Edits to a nanobody against a Microdochium integral membrane protein

The starting nanobody covered a helical surface of an integral membrane protein from Microdochium, where charged side chains lay beside small and branched hydrophobic ones. All structures and outcomes described here were computed predictions of the interface, not measurements.

Target sequence, possibly a single domain: MSSNTPKTLVRIDDFPLPPPKTARAIIISGIAMLLSARSSLLEPGSLFYDNILASQPAQATRIARWAQQAVFWFLFGAHSLETVGFAFARLRRHGVPIFSLLGFKWLAAVFVGGKFAWAHFDEVVARKAIGGGR

Starting nanobody sequence: EVQLQASGGGLVQAGGSLRLSCAASGSTFSIFYAAWYRQSPGKERELVAKSVNGDTSYADSVKGRFTISNDAAKNTVDLQMNSLKPEDTAVYYCNALLYRSTPPGIILKFVWGQGTQVTVSS

Backbone model:
Amino acid sequence: MSSNTPKTLVRIDDFPLPPPKTARAIIISGIAMLLSARSSLLEPGSLFYDNILASQPAQATRIARWAQQAVFWFLFGAHSLETVGFAFARLRRHGVPIFSLLGFKWLAAVFVGGKFAWAHFDEVVARKAIGGGR
Amino acid sequence: EVQLQASGGGLVQAGGSLRLSCAASGSTFSIFYAAWYRQSPGKERELVAKSVNGDTSYADSVKGRFTISNDAAKNTVDLQMNSLKPEDTAVYYCNALLYRSTPPGIILKFVWGQGTQVTVSS
């Protein structure tokens, strides 16, 4: 007797906390996004500028500002695309209305955590598949 | 099609040890859930150990003696059996939920392995 029947639909009705490793990754991703968005970190008057960049050639400051901008566009761009893809490939397929409190919680998590939050959703789906709705 | 290959059974004296292995060979799937069951003649199959994404639990009759572990690099689920007793004699089966996260969706497969005989002599 075979038990290899695939499940084509697992409905998600909750937003459980991620395990600690995943939670740390999401938090670090959010911090990196915040730091990359804060241009004042690289301006005169900031701790980093006053203690590190001010004693360096002007090129170091230019390189730092370009690096911050590159990180910003990469993180925000990638996470925005992932959030849009998540809405269609995951929320809709697993019964989560996009315009709902649950939908907004998951979308916010994916925007902040990117692939880490997406992986967490997929683990929740797999866990429910084991328990038949647990 | 993904298959689980069970191995490691055999004959061992009471007090001995065996290590059962269950492999999802040639697979790009991850093992999310794995369990070992056993069945003695004339009895119903019973759960021995399970692992859900690293969270383990055991039947009372084997706690402290058996350890289930996953090896993601080898894509295997192992059951280390120590301090074996004649009562542990059974055919052991592994079961797994394999998953793969893809951009369009999640692919889930429940898979059973073939049984492997464990015989513990007194």

Residues were numbered sequentially along each chain, not by an antibody scheme. Edited residues belonged to the nanobody, and their contact partners to the target. Each design was compared with the baseline, the best design up to that point.

The first design, Asn53Ser/Ile106Val/Phe110Trp/Val111Asp, shortened Ile106, which rested against target Arg90, Asp122 and Val125 from the third binding loop (CDR3). Asn53 and Phe110 made only marginal contacts, and Val111 no steady ones. On a quick pass, the edits seemed to hurt predicted binding badly. No reliable pose emerged, although a smaller valine may have covered Val125 less well.

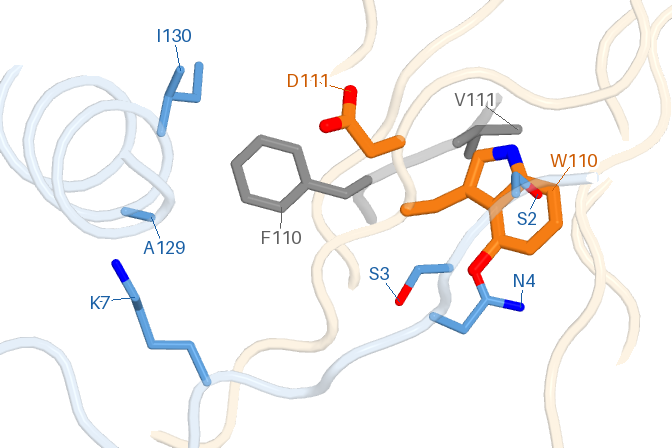
Phe110Trp and Val111Asp near target Asn4, Lys7 and Ile130, with old side chains gray, new ones orange and target residues blue. Only one of the repeated predictions is pictured each time, with dashes for its possible hydrogen bonds; some don't hold up in repeat predictions, and the text doesn't count them.

Phe32Tyr/Asp55Ser/Leu97Ile/Phe110Met altered two residues lying on the same helix. Phe32, in CDR1, contacted target Glu123, Ala126, Arg127 and Ile130, while Leu97 met Ala126 and Ile130. Asp55 and Phe110 were peripheral. Predicted binding was greatly diminished, and the nanobody could not be placed with confidence. An added hydroxyl or shifted branch may have disturbed the close fit.

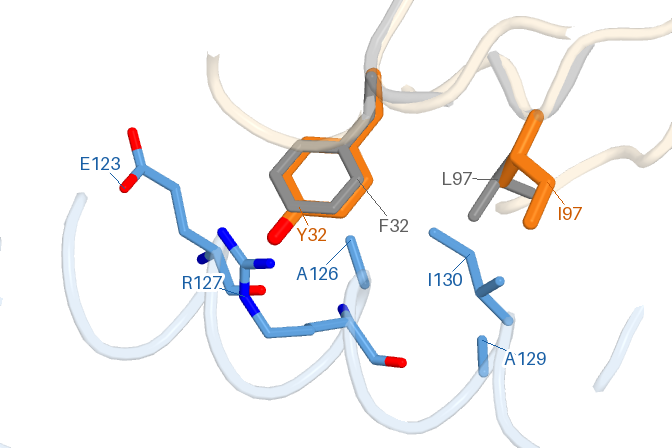
Phe32Tyr and Leu97Ile, overlaid on the baseline pose, near target Ala126, Arg127 and Ile130.

Phe32Asp/Thr102Trp/Pro104Gln/Phe110Leu replaced the Phe32 ring and Thr102, which had a backbone hydrogen bond to target Arg90. Pro104 and Phe110 only grazed the target. In silico, this looked like a major downgrade, with no dependable pose. Aspartate would offer little nonpolar surface and bring a like charge near Glu123.

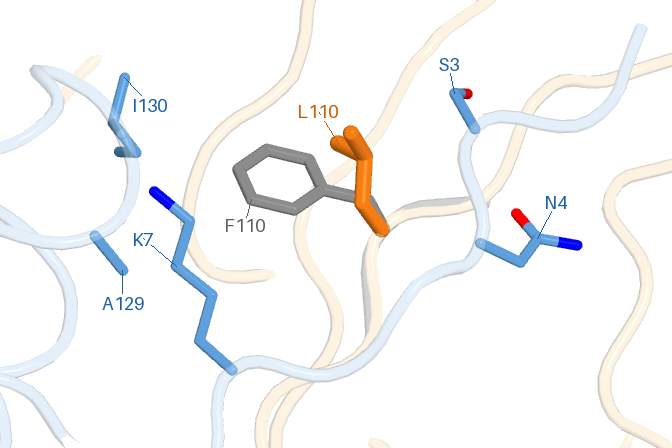
Phe110Leu, overlaid on the baseline pose, near target Lys7, Ala129 and Ile130.

Phe32Leu/Asn53Tyr/Leu108Trp changed two residues contacting target Ala126, namely Phe32 and Leu108, and enlarged Asn53 at the edge of Glu123 and Arg127. Predicted binding went down sharply, and the complex was left unresolved. Tryptophan may have been too bulky for the space over the helix.

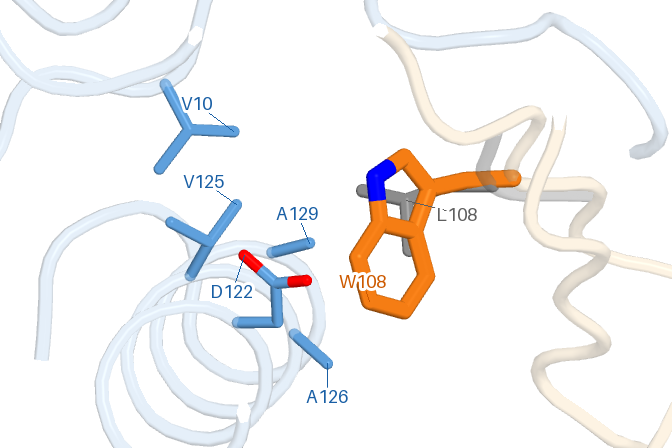
Leu108Trp, overlaid on the baseline pose, near target Val125, Ala126 and Ala129.

Phe32Leu/Leu97Ile/Ser101Thr/Gly105Asn reshaped the pair covering target Ala126 and Ile130. It also added a methyl to Ser101, which hydrogen-bonded to Arg90 and Asp122, and a side chain to Gly105, which skimmed Arg90. Modelled binding was far lower, without a credible pose. Either the hydrophobic fit or the polar contacts could have suffered.

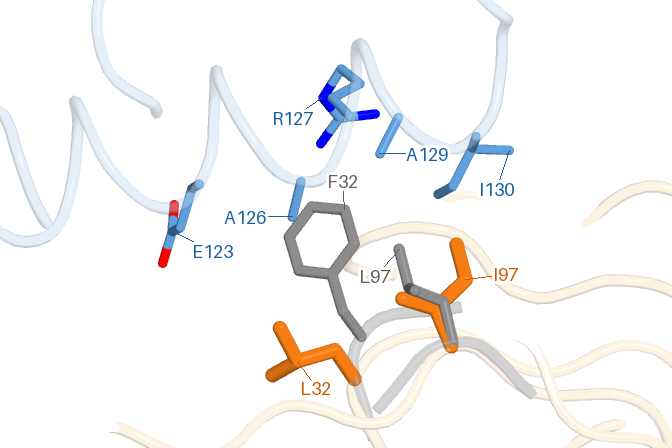
Phe32Leu and Leu97Ile, overlaid on the baseline pose, near target Ala126 and Ile130.

Phe32Asn/Tyr33Ile/Ile106His/Phe110Asn removed three aromatic rings, including that of Tyr33 on target Ile130, and replaced Ile106 beside Val125. At first look, the edits seemed very harmful to predicted binding. No settled pose was found, plausibly because so much hydrophobic contact surface had been removed at once.

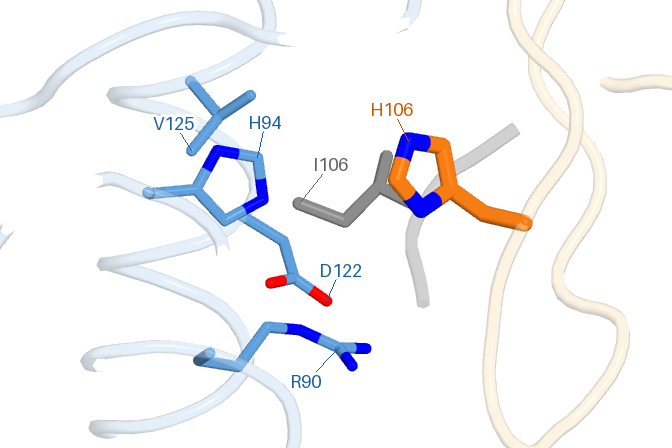
Ile106His, overlaid on the baseline pose, near target Arg90, Asp122 and Val125.

Leu97Ile/Pro104Asn/Gly105Ala/Phe110Leu was confined to CDR3. Only Leu97 had substantial contacts, with target Ala126 and Ile130. Computed binding was much diminished, and placement was uncertain. The contacts did not identify a cause, though replacing proline and glycine could have changed the loop's shape.

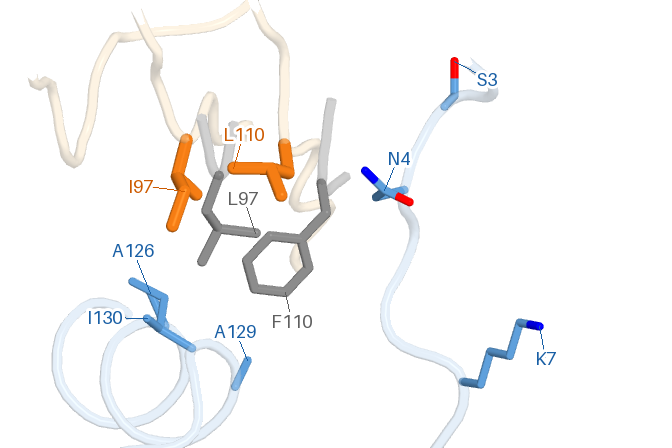
Phe110Leu and Leu97Ile near target Ala126, Ala129 and Ile130.

Phe32Tyr/Tyr33Arg/Tyr99Phe edited both CDR1 rings on target Ile130, along with Tyr99, which brushed Glu123. The calculation suggested a severe downgrade and yielded no trustworthy pose. Arginine may have been poorly suited to a hydrophobic contact close to the positive Arg127.

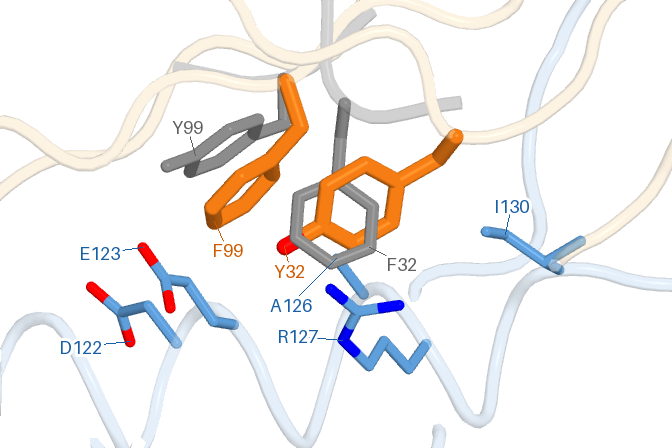
Phe32Tyr and Tyr99Phe near target Glu123, Ala126 and Arg127.

Pro104Phe/Gly105Glu/Ile106Leu changed three consecutive CDR3 residues. Pro104 lay loosely by target Ala89, Arg90 and Arg93, Gly105 skimmed Arg90, and Ile106 contacted Arg90, Asp122 and Val125. Predicted binding went up, and this design became the baseline. Leu106 kept Asp122 and Val125 but left Arg90, and nanobody Pro103 lost its backbone hydrogen bond to that arginine. Phe104 and Glu105 made only light contacts, so the gain had no obvious structural source. Glutamate's charge may have suited the nearby Arg90 and Arg93.

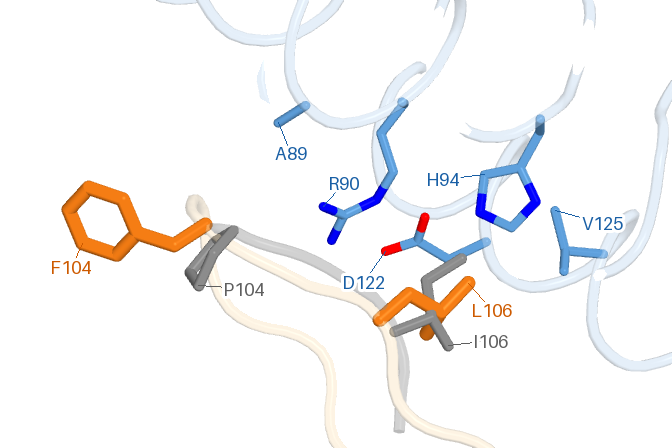
Ile106Leu and Pro104Phe near target Ala89, Arg90, Asp122 and Val125.

Tyr33Arg/Thr102Asn/Ile107Pro altered Tyr33 on target Ile130, Thr102 with its backbone bond to Arg90, and Ile107, which had no steady partner. Expected binding was far lower, and no convincing pose remained. Arginine may again have fitted poorly, or proline may have distorted CDR3.

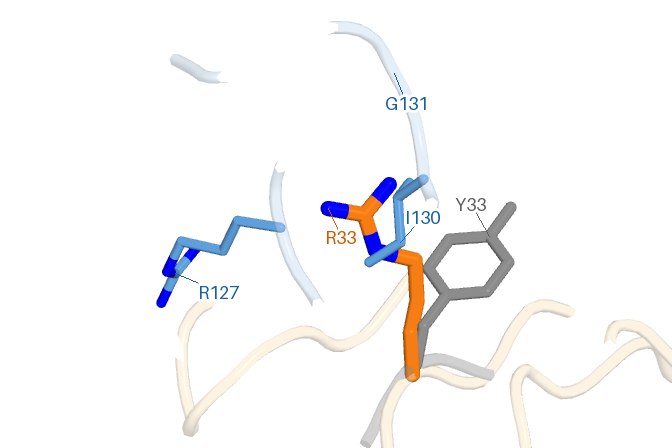
Tyr33Arg, overlaid on the baseline pose, near target Arg127 and Ile130.

Asp55Glu/Tyr99Thr/Lys109Arg/Phe110Asp followed. In the baseline, Asp55 of CDR2 formed a salt bridge with target Arg127, and Phe110 lay against Ala129 and Ile130. Lys109 grazed Thr5 and Pro6, while Tyr99 had no stable contact. On a quick pass, the edits seemed to help predicted binding, and they were carried forward.

Glu55 kept the salt bridge, Thr99 brushed Ala126, and Arg109 settled against Pro6. Asp110 formed a salt bridge with Lys7 and a backbone-to-backbone hydrogen bond with Thr5. Elsewhere in the nanobody, Val2 gained a backbone bond to Asn4, Val52 reached Ile130 and Leu97 reached Lys7, while Phe32 left Ile130 and Leu108 left Ala126. Engagement of the target's N-terminal strand probably outweighed these losses, although no edit was tested alone.

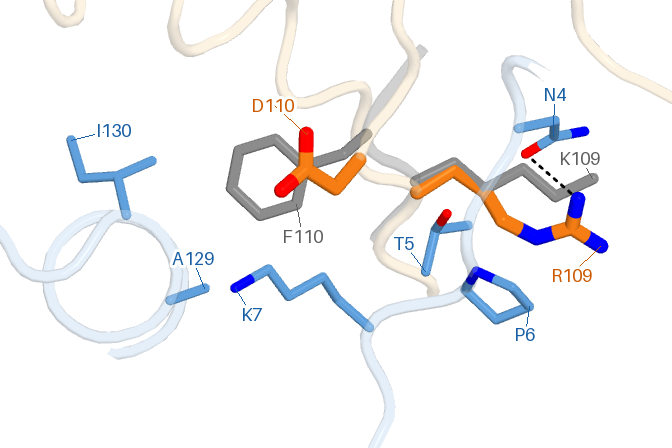
Phe110Asp and Lys109Arg near target Thr5, Pro6 and Lys7.

Phe104Trp/Leu106Ile/Asp110Pro replaced Phe104, which by then had a backbone hydrogen bond to target Arg93, Leu106 on Asp122 and Val125, and Asp110 on Thr5 and Lys7. Predicted binding was strongly diminished and the pose shifted. Trp104 only grazed Arg93, Ile106 contacted Arg90 instead of Asp122 and Val125, and Pro110 merely rested on Thr5. The Val2–Asn4, Leu97–Lys7 and Glu105–Arg93 contacts also disappeared. Proline has neither a charge nor a backbone NH, which may have loosened the hold on the strand.

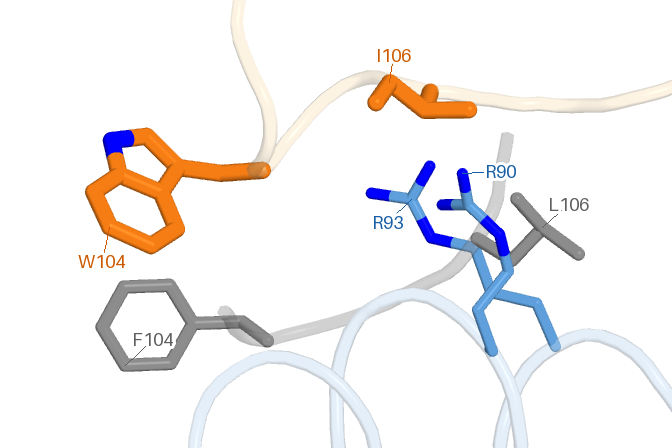
Leu106Ile and Phe104Trp near target Arg90 and Arg93, with the baseline nanobody overlaid on the new pose.

Phe32Trp/Glu105Asp/Leu108Gln enlarged Phe32 against target Glu123, Ala126 and Arg127, and shortened Glu105 on Arg93. It also changed Leu108, which lay against Lys7 and shared a backbone hydrogen bond with it. In silico, this looked like a large downgrade, without a well-defined complex. Crowding at the helix or weaker nonpolar contact with Lys7 could have contributed.

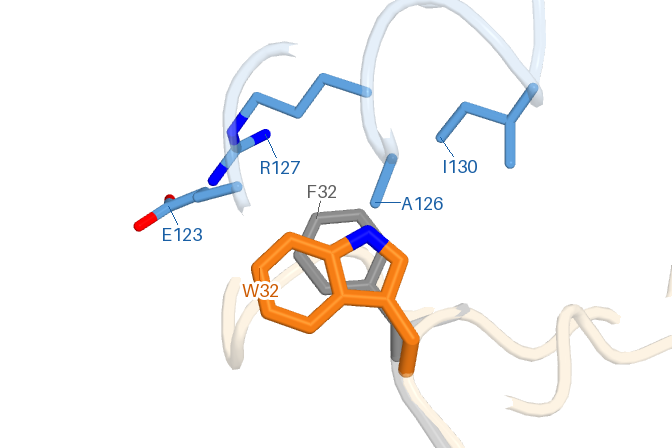
Phe32Trp, overlaid on the baseline pose, near target Glu123, Ala126 and Arg127.

Leu97Tyr/Glu105Phe/Leu108Ala replaced Leu97, which bridged target Lys7, Ala126 and Ile130, together with Glu105 on Arg93 and Leu108 on Lys7. Modelled binding went down steeply, and no secure pose resulted. Tyrosine may have overfilled one site while alanine underfilled another, and the charge beside Arg93 was gone.

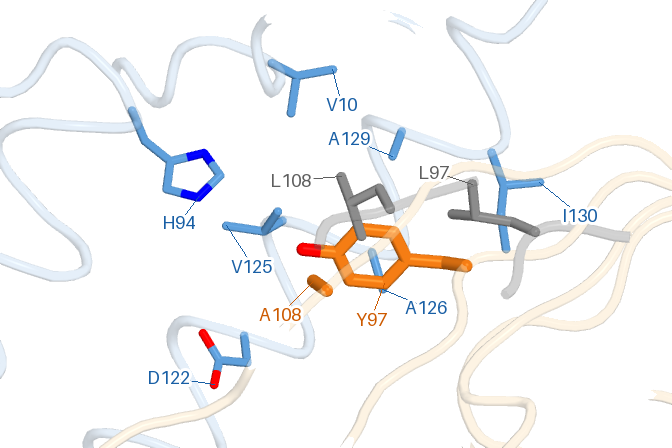
Leu97Tyr and Leu108Ala near target Val125, Ala126 and Ile130.

Val52Leu/Phe104Ala/Arg109Asn/Asp110Arg changed the residues contacting target Ile130, Arg93, Pro6 and Lys7, respectively. Predicted binding was far lower, and the nanobody adopted a different pose. Asn109 lay against Ser40, Leu52 brushed Asn51, and Ala104 and Arg110 had no steady partners. Reversing the charge opposite Lys7 plausibly disfavored the earlier arrangement.

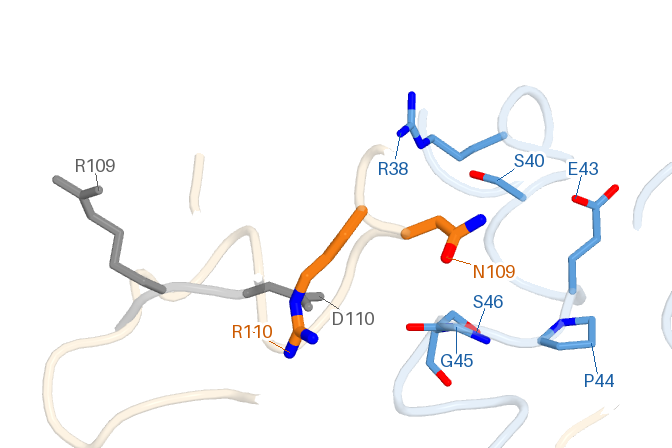
Arg109Asn and Asp110Arg near target Arg38, Ser40 and Glu43, with the baseline nanobody overlaid on the new pose.

The best design overall carried Asp55Glu/Tyr99Thr/Pro104Phe/Gly105Glu/Ile106Leu/Lys109Arg/Phe110Asp. It was predicted to bind far better than the starting nanobody, with moderate confidence in the interface.

Final nanobody sequence: EVQLQASGGGLVQAGGSLRLSCAASGSTFSIFYAAWYRQSPGKERELVAKSVNGETSYADSVKGRFTISNDAAKNTVDLQMNSLKPEDTAVYYCNALLTRSTPFELILRDVWGQGTQVTVSS

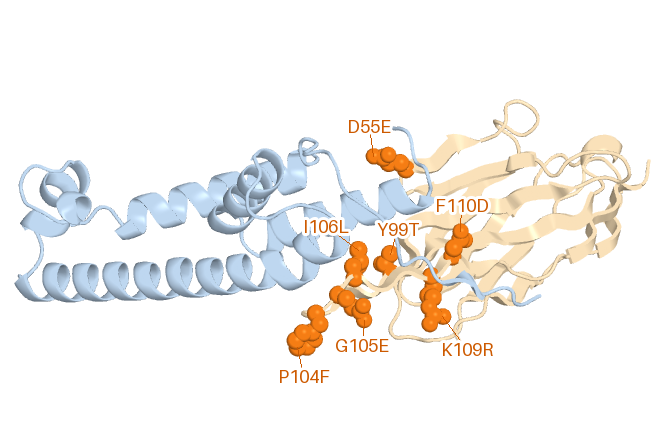
The final complex, with the target pale blue, the nanobody pale orange and side chains differing from the start as orange spheres.

The predictions favored hydrophobic cover of the target helix bearing Val125, Ala126 and Ile130, supplied by nanobody Phe32, Tyr33, Val52, Leu97 and Leu106. Around it they favored polar partners: Ser101 for target Arg90 and Asp122, Asn53 for Glu123, and acidic residues at 55, 105 and 110 facing Arg127, Arg93 and Lys7. Backbone hydrogen bonds tied nanobody Thr102 and Phe104 to Arg90 and Arg93, and Val2, Leu108, Asp110 and Trp112 to the N-terminal stretch from Ser3 to Lys7, with Arg109 resting on Pro6.

The predictions argued against replacing Phe32, Tyr33, Leu97 or Leu108, even conservatively, and against proline or a positive charge at 110. Because every design combined several edits, these preferences were inferred from recurring patterns and modelled contacts, and none was established for a single position.